Biochemist: The target is the transcriptional activator HlyU from Alphaproteobacteria: MAGFFSNLFGGGNKDGRPAPAETVEYNGYHITPEPLADGGQFRIAALIECDVGGERKSHQLIRADVLSDYDAAVEASLSKARQAIDQQGTALFD

The starting antibody Fv is: VH: QVQLVQSGAEVKKPGASVKVSCKASGYPFTNLLINWVRQAPRQGLEWMGMIFANKGETRYAQKFKDRVTMTRDTSTSTVYMELSSLRSEDTAVYYCARHSYTSSGKLAGYWGQGTLVTVSS VL: DIVMTQTPLSLSVTPGQPASISCRSSESLVTSDGFTALYWYLHKPGQPPQLLIYLVSKRASGVPDRFSGSGSGTDFTLKISRVEAEDVGVYYCMQSLQDPHTFGGGTKVEIK

Modelled complex:
Amino acid sequence: MAGFFSNLFGGGNKDGRPAPAETVEYNGYHITPEPLADGGQFRIAALIECDVGGERKSHQLIRADVLSDYDAAVEASLSKARQAIDQQGTALFD
Amino acid sequence: QVQLVQSGAEVKKPGASVKVSCKASGYPFTNLLINWVRQAPRQGLEWMGMIFANKGETRYAQKFKDRVTMTRDTSTSTVYMELSSLRSEDTAVYYCARHSYTSSGKLAGYWGQGTLVTVSS
Amino acid sequence: DIVMTQTPLSLSVTPGQPASISCRSSESLVTSDGFTALYWYLHKPGQPPQLLIYLVSKRASGVPDRFSGSGSGTDFTLKISRVEAEDVGVYYCMQSLQDPHTFGGGTKVEIK
């Protein structure tokens, strides 16, 4: 169970802008959107993690879909990851 | 707190090259997409291209394709933009910029402080 | 290249009053997954540009809710419900659907 939380939330930023983070929390899951560069486009992909029974479990979501806009690819990756969590819950890690 | 720190101002002659650095500090370098945008005096913003720092893939605006090279050094978390065959029209402030998600699930934009490049004889 | 046309060129607003900025693209900005690659930036004097709105209507982190974006296809609007002195600067729309990414010509917002 290594891989302690590497998400450093920027509590010291007084400008009102939180520090960047690669990981977004959703319903106790941690989603890291990872669109993959693919010939000038970005493939929908995300890493989904959750602590289950004291163990950190992970699932790599990769889709066939590609988008030309990086931020749209990140949003689509998050959307698809949330959908998978809603549909399968911890069964994602089976 | 500035999270992208650019190299200092430069004065160049026509025909020379300039290489501007952009150091990303305090953040993971993986999946880092850096855009380069410039603004000439009394002009709007102009996109020059981008680099995806994990593999070094680049996309350049056609206008600059033959004169611009973007590279990265993953060991120093730094990207570079080099513009060759400088003309007076290349006088501008050059910015590096990225978008990154915060833990709140909202995107934040991060811009370097800008680098003034002056091209004059 | 996708041409981005902003109106008005400048805007002089009484503090506390609303402001509205229009952006039109020469082509649809909709991605194959149904997102729309339209962004708004504010360039304040003496500062680098800052992201306000991404993907048409999503507020960037730290941006007050008095800023809102709307639109679809080729027609987009940025609204400021109550303009404050700190909102002074040049506003740009931008598309990233196609290379090159292109910006609108800018709208200068001033307080009168």

Structural biologist: Every structure and binding effect here is computed, not measured.

Biochemist: Numbering each chain sequentially, what does heavy-chain F52Y do?

Structural biologist: Phe52, in CDR-H2, rests on target Ala37. The variant is predicted to bind about as well as the start, which remains the running best. The pose shifts, but tyrosine keeps that contact, and its hydroxyl seems to add nothing.

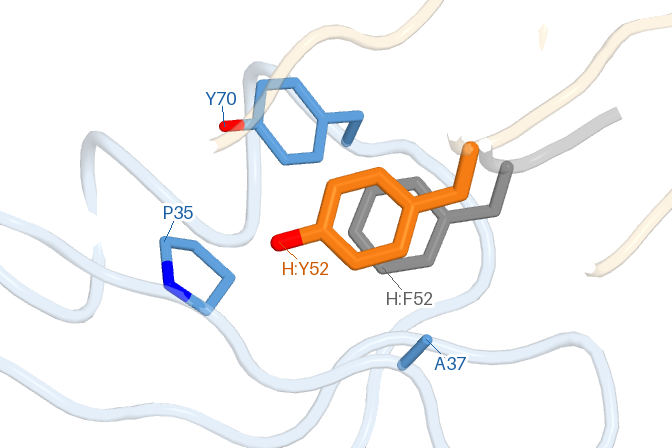
Heavy-chain F52Y, with the old side chain gray, the new one orange, and target Pro35, Ala37 and Tyr70 blue. These views use one predicted model apiece and draw its polar contacts as dashes; only those that persist from model to model count as bonds in the text.

Biochemist: What about light-chain Y39H+L55H+S96T?

Structural biologist: Tyr39 in CDR-L1 hydrogen-bonds to target Asp69 and Asp71, Leu55 in CDR-L2 lies against target Ala72 and Glu75, and Ser96 in CDR-L3 hydrogen-bonds to Asp69. This variant is predicted to bind worse and is dropped. His39 only grazes Asp69, His55 bonds to Asp69 and contacts Asp71 and Ala72, and Thr96 preserves serine's bond. Losing the tyrosine's bonds or the leucine's packing may hurt, but neither is isolated.

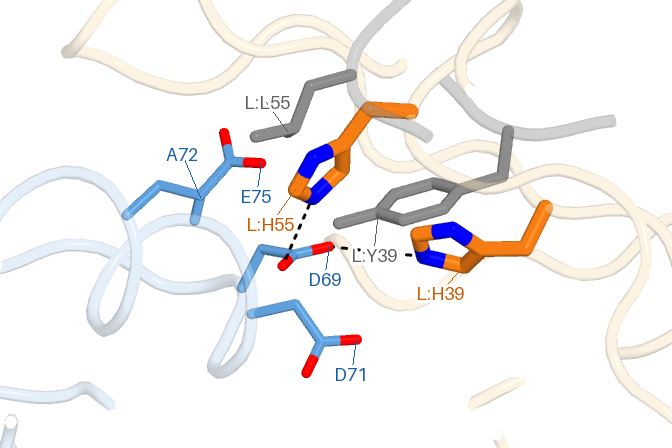
Light-chain Y39H+L55H with target Asp69, Asp71, Ala72 and Glu75.

Biochemist: And light-chain K58Y?

Structural biologist: Lys58, in CDR-L2, forms a salt bridge with target Glu75. Predicted binding hardly changes, so lysine stays. Tyrosine merely brushes Glu75, suggesting that the bridge contributes little.

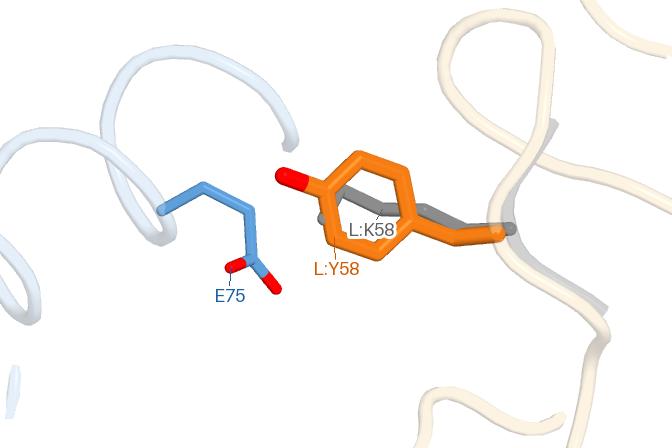
Light-chain K58Y beside target Glu75.

Biochemist: How does heavy-chain P28D+N31R+E57D fare?

Structural biologist: In CDR-H1, Pro28 has no lasting contact and Asn31 skims target Pro33, Glu34 and Tyr70; Glu57 in CDR-H2 skims target Ala37. The variant ties in silico and is set aside. Arg31 bonds to the Pro33 backbone and pairs with Glu34, while Asp57 stays peripheral. Asp28 approaches target Glu22, so repulsion may offset any gain.

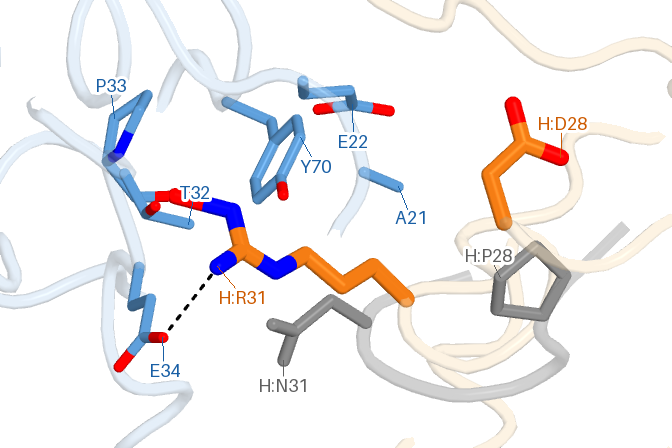
Heavy-chain P28D+N31R, with the old binder laid onto the new pose, near target Glu22, Pro33 and Glu34.

Biochemist: What happens with light-chain D33L?

Structural biologist: Asp33, in CDR-L1, touches target Leu67 and sits near the like charge of target Asp65. The variant is expected to be a stronger binder and becomes the running best. Leucine nestles against target Ile44, Asp65 and Leu67, and heavy-chain Phe52 now reaches target Phe42. Replacing repulsion with nonpolar packing probably explains the gain.

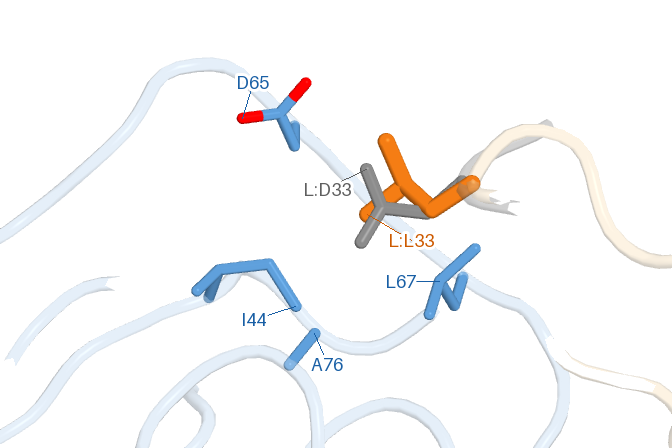
Light-chain D33L among target Ile44, Asp65, Leu67 and Ala76.

Biochemist: And heavy-chain Y101L?

Structural biologist: Tyr101, in CDR-H3, touches target Val74, hydrogen-bonds to target Glu75 and shares a backbone hydrogen bond with target Ala21. This variant is predicted to bind more tightly and is carried forward. Leucine gives up those bonds and settles among target Glu22, Val24, Pro33, Val74 and Leu78, while heavy-chain Thr102 leaves target Pro18. This largely nonpolar pocket apparently suits a branched aliphatic side chain better than a phenol.

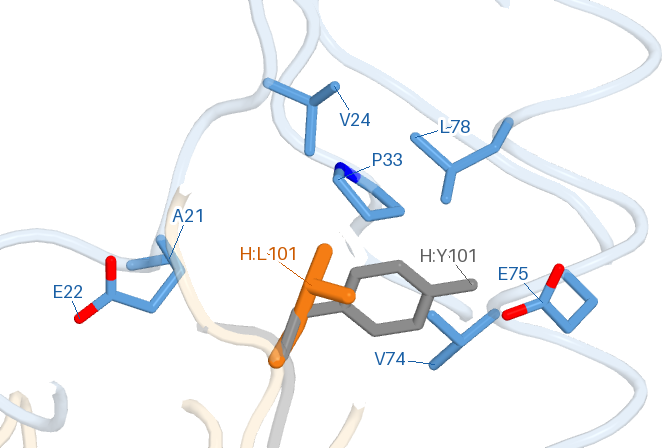
Heavy-chain Y101L with target Glu22, Val24, Pro33, Val74, Glu75 and Leu78.

Biochemist: What does heavy-chain H99K do?

Structural biologist: His99, in CDR-H3, hydrogen-bonds to target Asp71. By the model, the variant is about as likely to bind as the running best, so histidine stays. Lysine makes a salt bridge with Asp71, perhaps trading one polar interaction for another of similar worth.

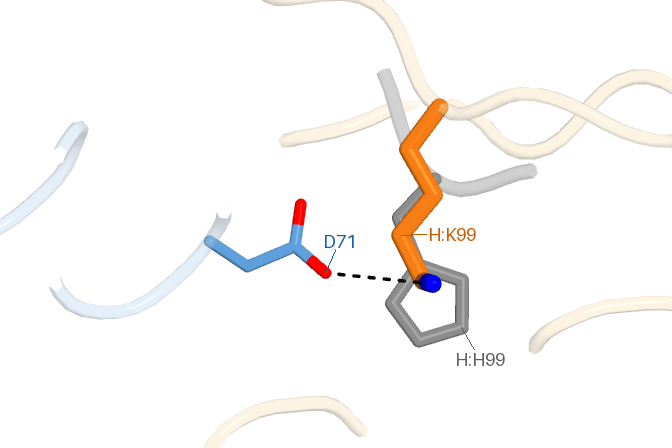
Heavy-chain H99K beside target Asp71.

Biochemist: How about heavy-chain S103W?

Structural biologist: Ser103, also in CDR-H3, grazes target Thr23 and Val24. Expected binding is much the same, and serine remains. Tryptophan spreads across target Ala19, Thr23, Glu25 and His30, but covering this fairly polar surface may cost as much in displaced water as it earns.

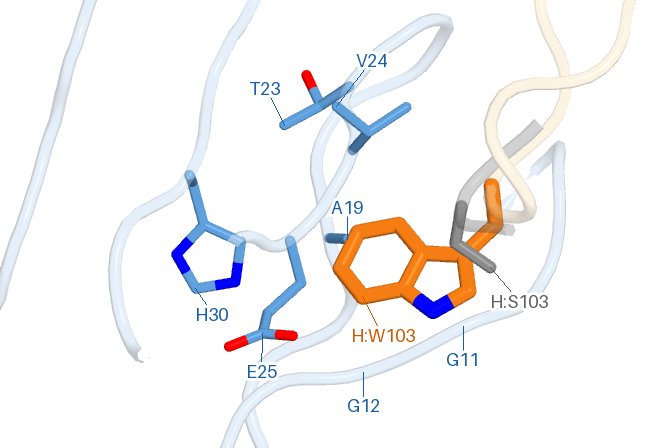
Heavy-chain S103W with target Ala19, Thr23, Val24, Glu25 and His30.

Biochemist: What does heavy-chain F52Y do on this background?

Structural biologist: Phe52 now contacts both target Ala37 and Phe42. The result is again level in silico, so phenylalanine stays. Tyrosine keeps only Ala37, which suggests that the Phe42 contact is not decisive.

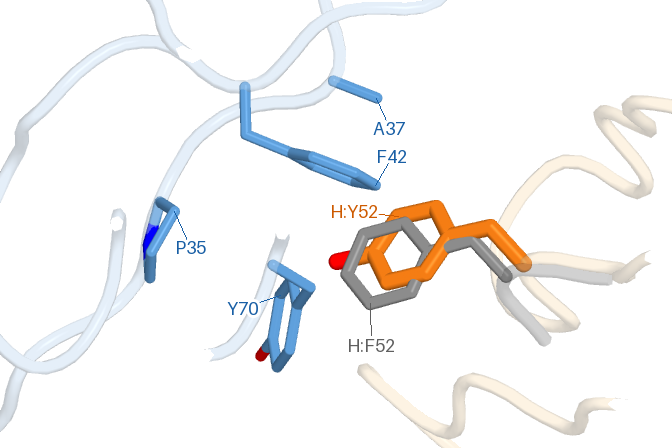
Heavy-chain F52Y with target Pro35, Ala37, Phe42 and Tyr70.

Biochemist: And heavy-chain F29M+Y110F with light-chain Y39I?

Structural biologist: Phe29 in CDR-H1 has no stable contact, Tyr110 in CDR-H3 brushes the target's N-terminal stretch, and Tyr39 bonds to target Asp69 and Asp71. Predicted binding is similar, and none is kept. Met29 remains unengaged, Phe110 meets target Pro20, and Ile39 scarcely reaches Asp71, which light-chain Leu55 now contacts. Tyr39's bonds thus seem either dispensable or compensated here.

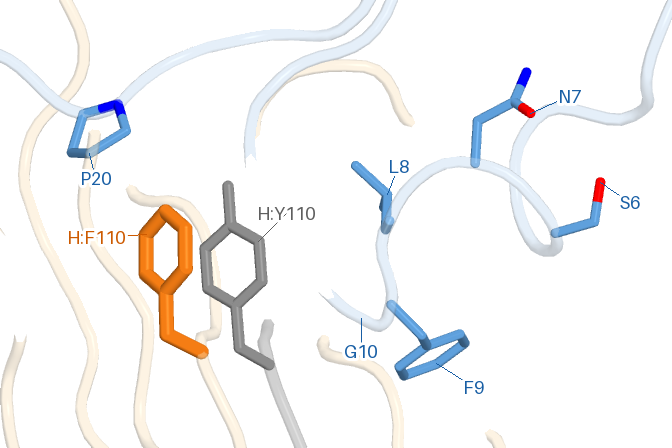
Heavy-chain Y110F with target Ser6, Asn7, Phe9, Gly10 and Pro20.

Biochemist: What about heavy-chain T102N?

Structural biologist: Thr102, in CDR-H3, makes only glancing contact with target Thr23 and Val24. The variant matches the running best in silico and is left behind. Asparagine is just as loosely engaged, so there is probably little to gain or lose.

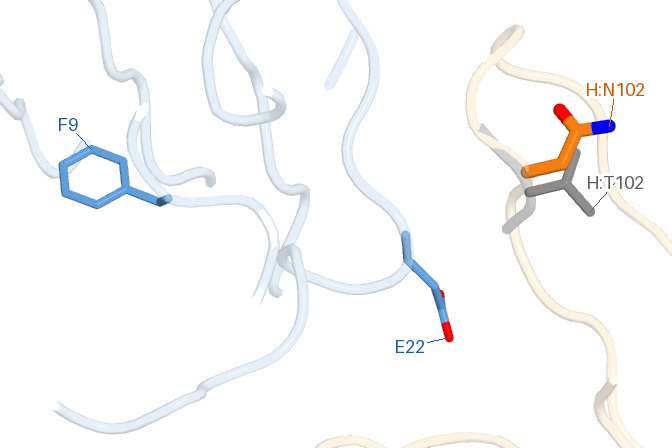
Heavy-chain T102N with target Phe9 and Glu22.

Biochemist: How does light-chain L33M compare?

Structural biologist: Leu33 lies against target Ile44, Asp65 and Leu67. The variant is expected to be an equally good binder, so leucine stays. Methionine keeps these contacts and adds target Ala76. Either uncharged, hydrophobic side chain appears to satisfy this patch.

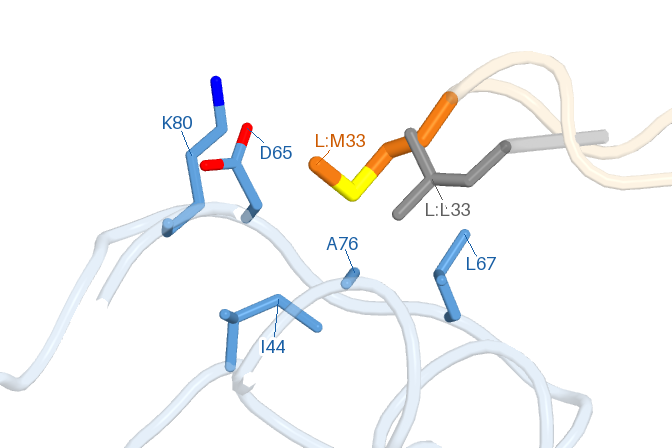
Light-chain L33M among target Ile44, Asp65, Leu67 and Ala76.

Biochemist: And heavy-chain G109N?

Structural biologist: Gly109, in CDR-H3, just brushes target Ser6. Modelled binding holds steady, and glycine is retained. Asparagine finds no lasting partner, and light-chain Tyr39 loses its bond to target Asp71, another hint that this bond is not essential.

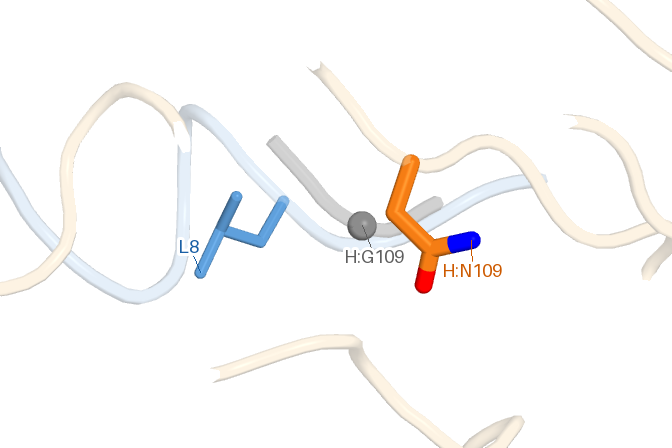
Heavy-chain G109N with target Leu8.

Biochemist: What happens with heavy-chain L33R?

Structural biologist: This Leu33, in CDR-H1, leans on target Phe42 and Tyr70. The variant is predicted to bind comparably and is not adopted. Arginine keeps Tyr70 and forms a salt bridge with target Asp71. As the pose moves, heavy-chain Pro28 and light-chain Ser32 gain contacts, while heavy-chain Met50, Phe52 and Arg59 lose some. The changes may cancel.

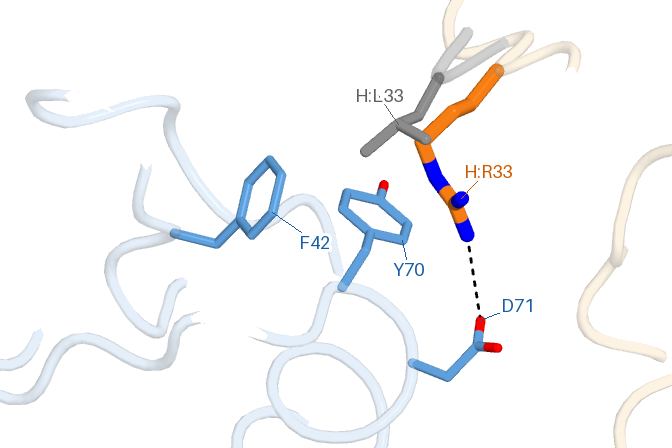
Heavy-chain L33R with target Phe42, Tyr70 and Asp71.

Biochemist: And light-chain A37R?

Structural biologist: Ala37, in CDR-L1, sits against target Asp69. The variant is predicted to bind far more weakly and is dropped. Arginine pairs with Asp69 and hydrogen-bonds to target Ser68, but light-chain Leu97 loses its backbone bond to Ser68. Light-chain Leu33 and Leu55 also part from target Asp65 and Ala72, respectively. The long side chain probably pries apart a snug region, despite its complementary charge.

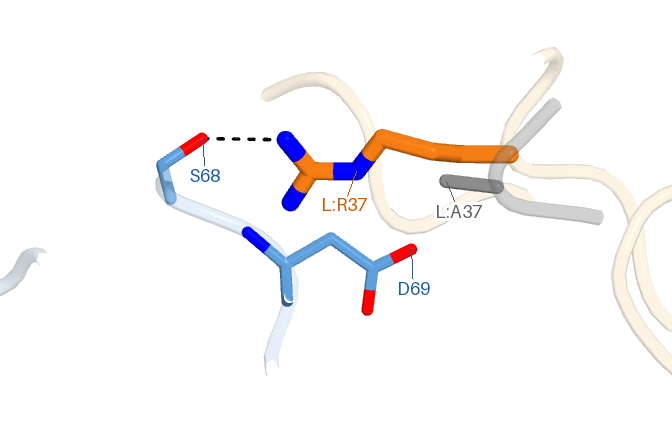
Light-chain A37R beside target Ser68 and Asp69.

Biochemist: What about heavy-chain P28N+Y110W with light-chain F35V?

Structural biologist: Pro28 now touches target Pro18, Tyr110 skims the target's N-terminal stretch, and Phe35 in CDR-L1 covers target Ala72, Glu75 and Ala76. The variant performs about the same in silico, so the running best stands. Asn28 bonds to target Glu22, Trp110 meets target Arg17, and Val35 keeps only Ala72. The heavy chain gains packing around target Pro18 and Pro20, but its Leu101 leaves target Val74 and Leu78. Gains on the loop may balance losses on the helix.

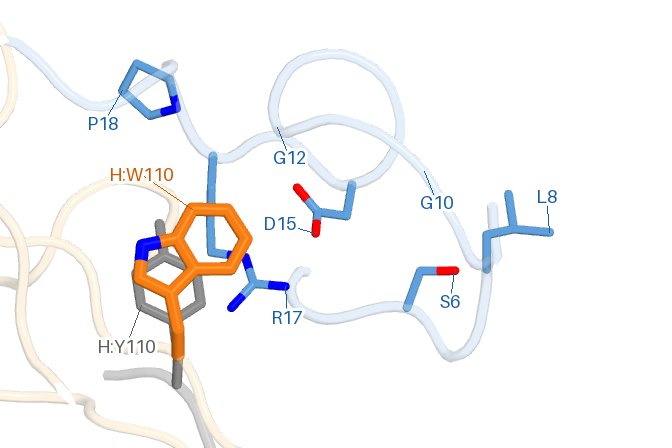
Heavy-chain Y110W with target Ser6, Gly10, Arg17 and Pro18.

Biochemist: And heavy-chain S100R with light-chain T31D+F35Y?

Structural biologist: Ser100 in CDR-H3 grazes target Glu22, Thr31 in CDR-L1 grazes target Leu67 and Ala72, and Phe35 covers target Ala72, Glu75 and Ala76. This variant outperforms the running best in silico and replaces it. Arg100 lies against Glu22, Asp31 meets Leu67, and Tyr35 keeps the helix contacts. The backbone of heavy-chain Leu101 also gains a hydrogen bond to Glu22. A closer fit around that acidic residue may help, but no single substitution can take the credit.

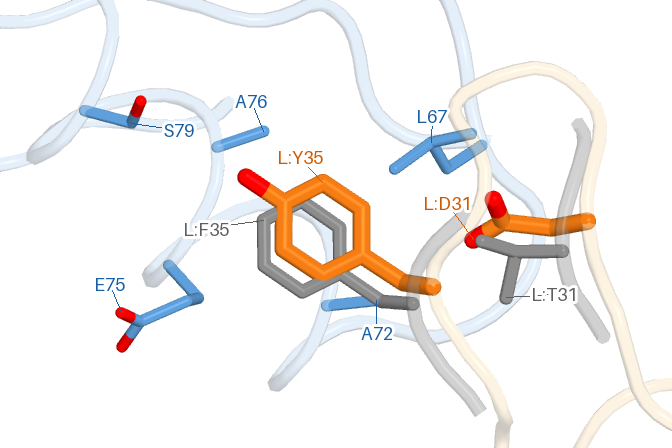
Light-chain T31D+F35Y with target Leu67, Ala72, Glu75, Ala76 and Ser79.

Biochemist: Which design is best overall?

Structural biologist: The one carrying heavy-chain S100R+Y101L and light-chain T31D+D33L+F35Y. Its interface is confidently modelled, and it is predicted to bind far better than the start: VH: QVQLVQSGAEVKKPGASVKVSCKASGYPFTNLLINWVRQAPRQGLEWMGMIFANKGETRYAQKFKDRVTMTRDTSTSTVYMELSSLRSEDTAVYYCARHRLTSSGKLAGYWGQGTLVTVSS VL: DIVMTQTPLSLSVTPGQPASISCRSSESLVDSLGYTALYWYLHKPGQPPQLLIYLVSKRASGVPDRFSGSGSGTDFTLKISRVEAEDVGVYYCMQSLQDPHTFGGGTKVEIK

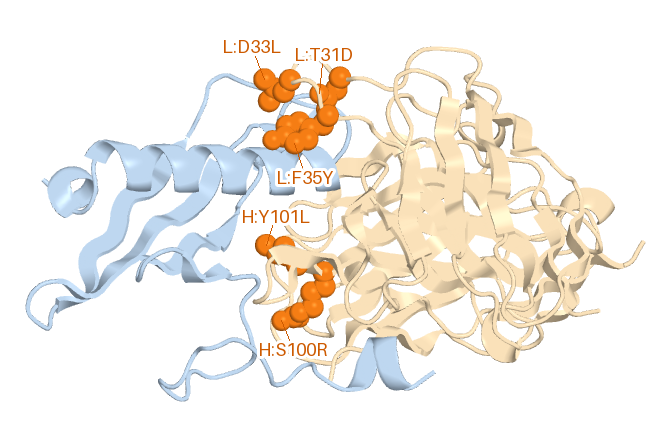
The final complex, with the target pale blue, the binder pale orange and the side chains that differ from the start as orange spheres.

Biochemist: So what does this target want from a binder?

Structural biologist: The predictions most clearly favor hydrophobic side chains in two places: leucine at heavy-chain 101, in the pocket lined by target Val24, Pro33, Val74 and Leu78, and leucine or methionine at light-chain 33, beside target Ile44 and Leu67. They also favor heavy-chain Arg100 with light-chain Asp31 and Tyr35, though only the combination is assessed.

In the modelled interface, the nonpolar heavy-chain Leu33, Met50 and Phe52 cover the patch formed by target Phe42 and Tyr70. Hydrogen-bond donors, namely heavy-chain His99 and light-chain Tyr39 and Ser96, meet target Asp69 and Asp71.

The predictions favor keeping the small alanine at light-chain 37, and avoiding arginine there, aspartate at light-chain 33 and the light-chain combination Y39H+L55H+S96T. Acidic as this surface is, an added salt bridge or a larger side chain does not by itself improve predicted binding.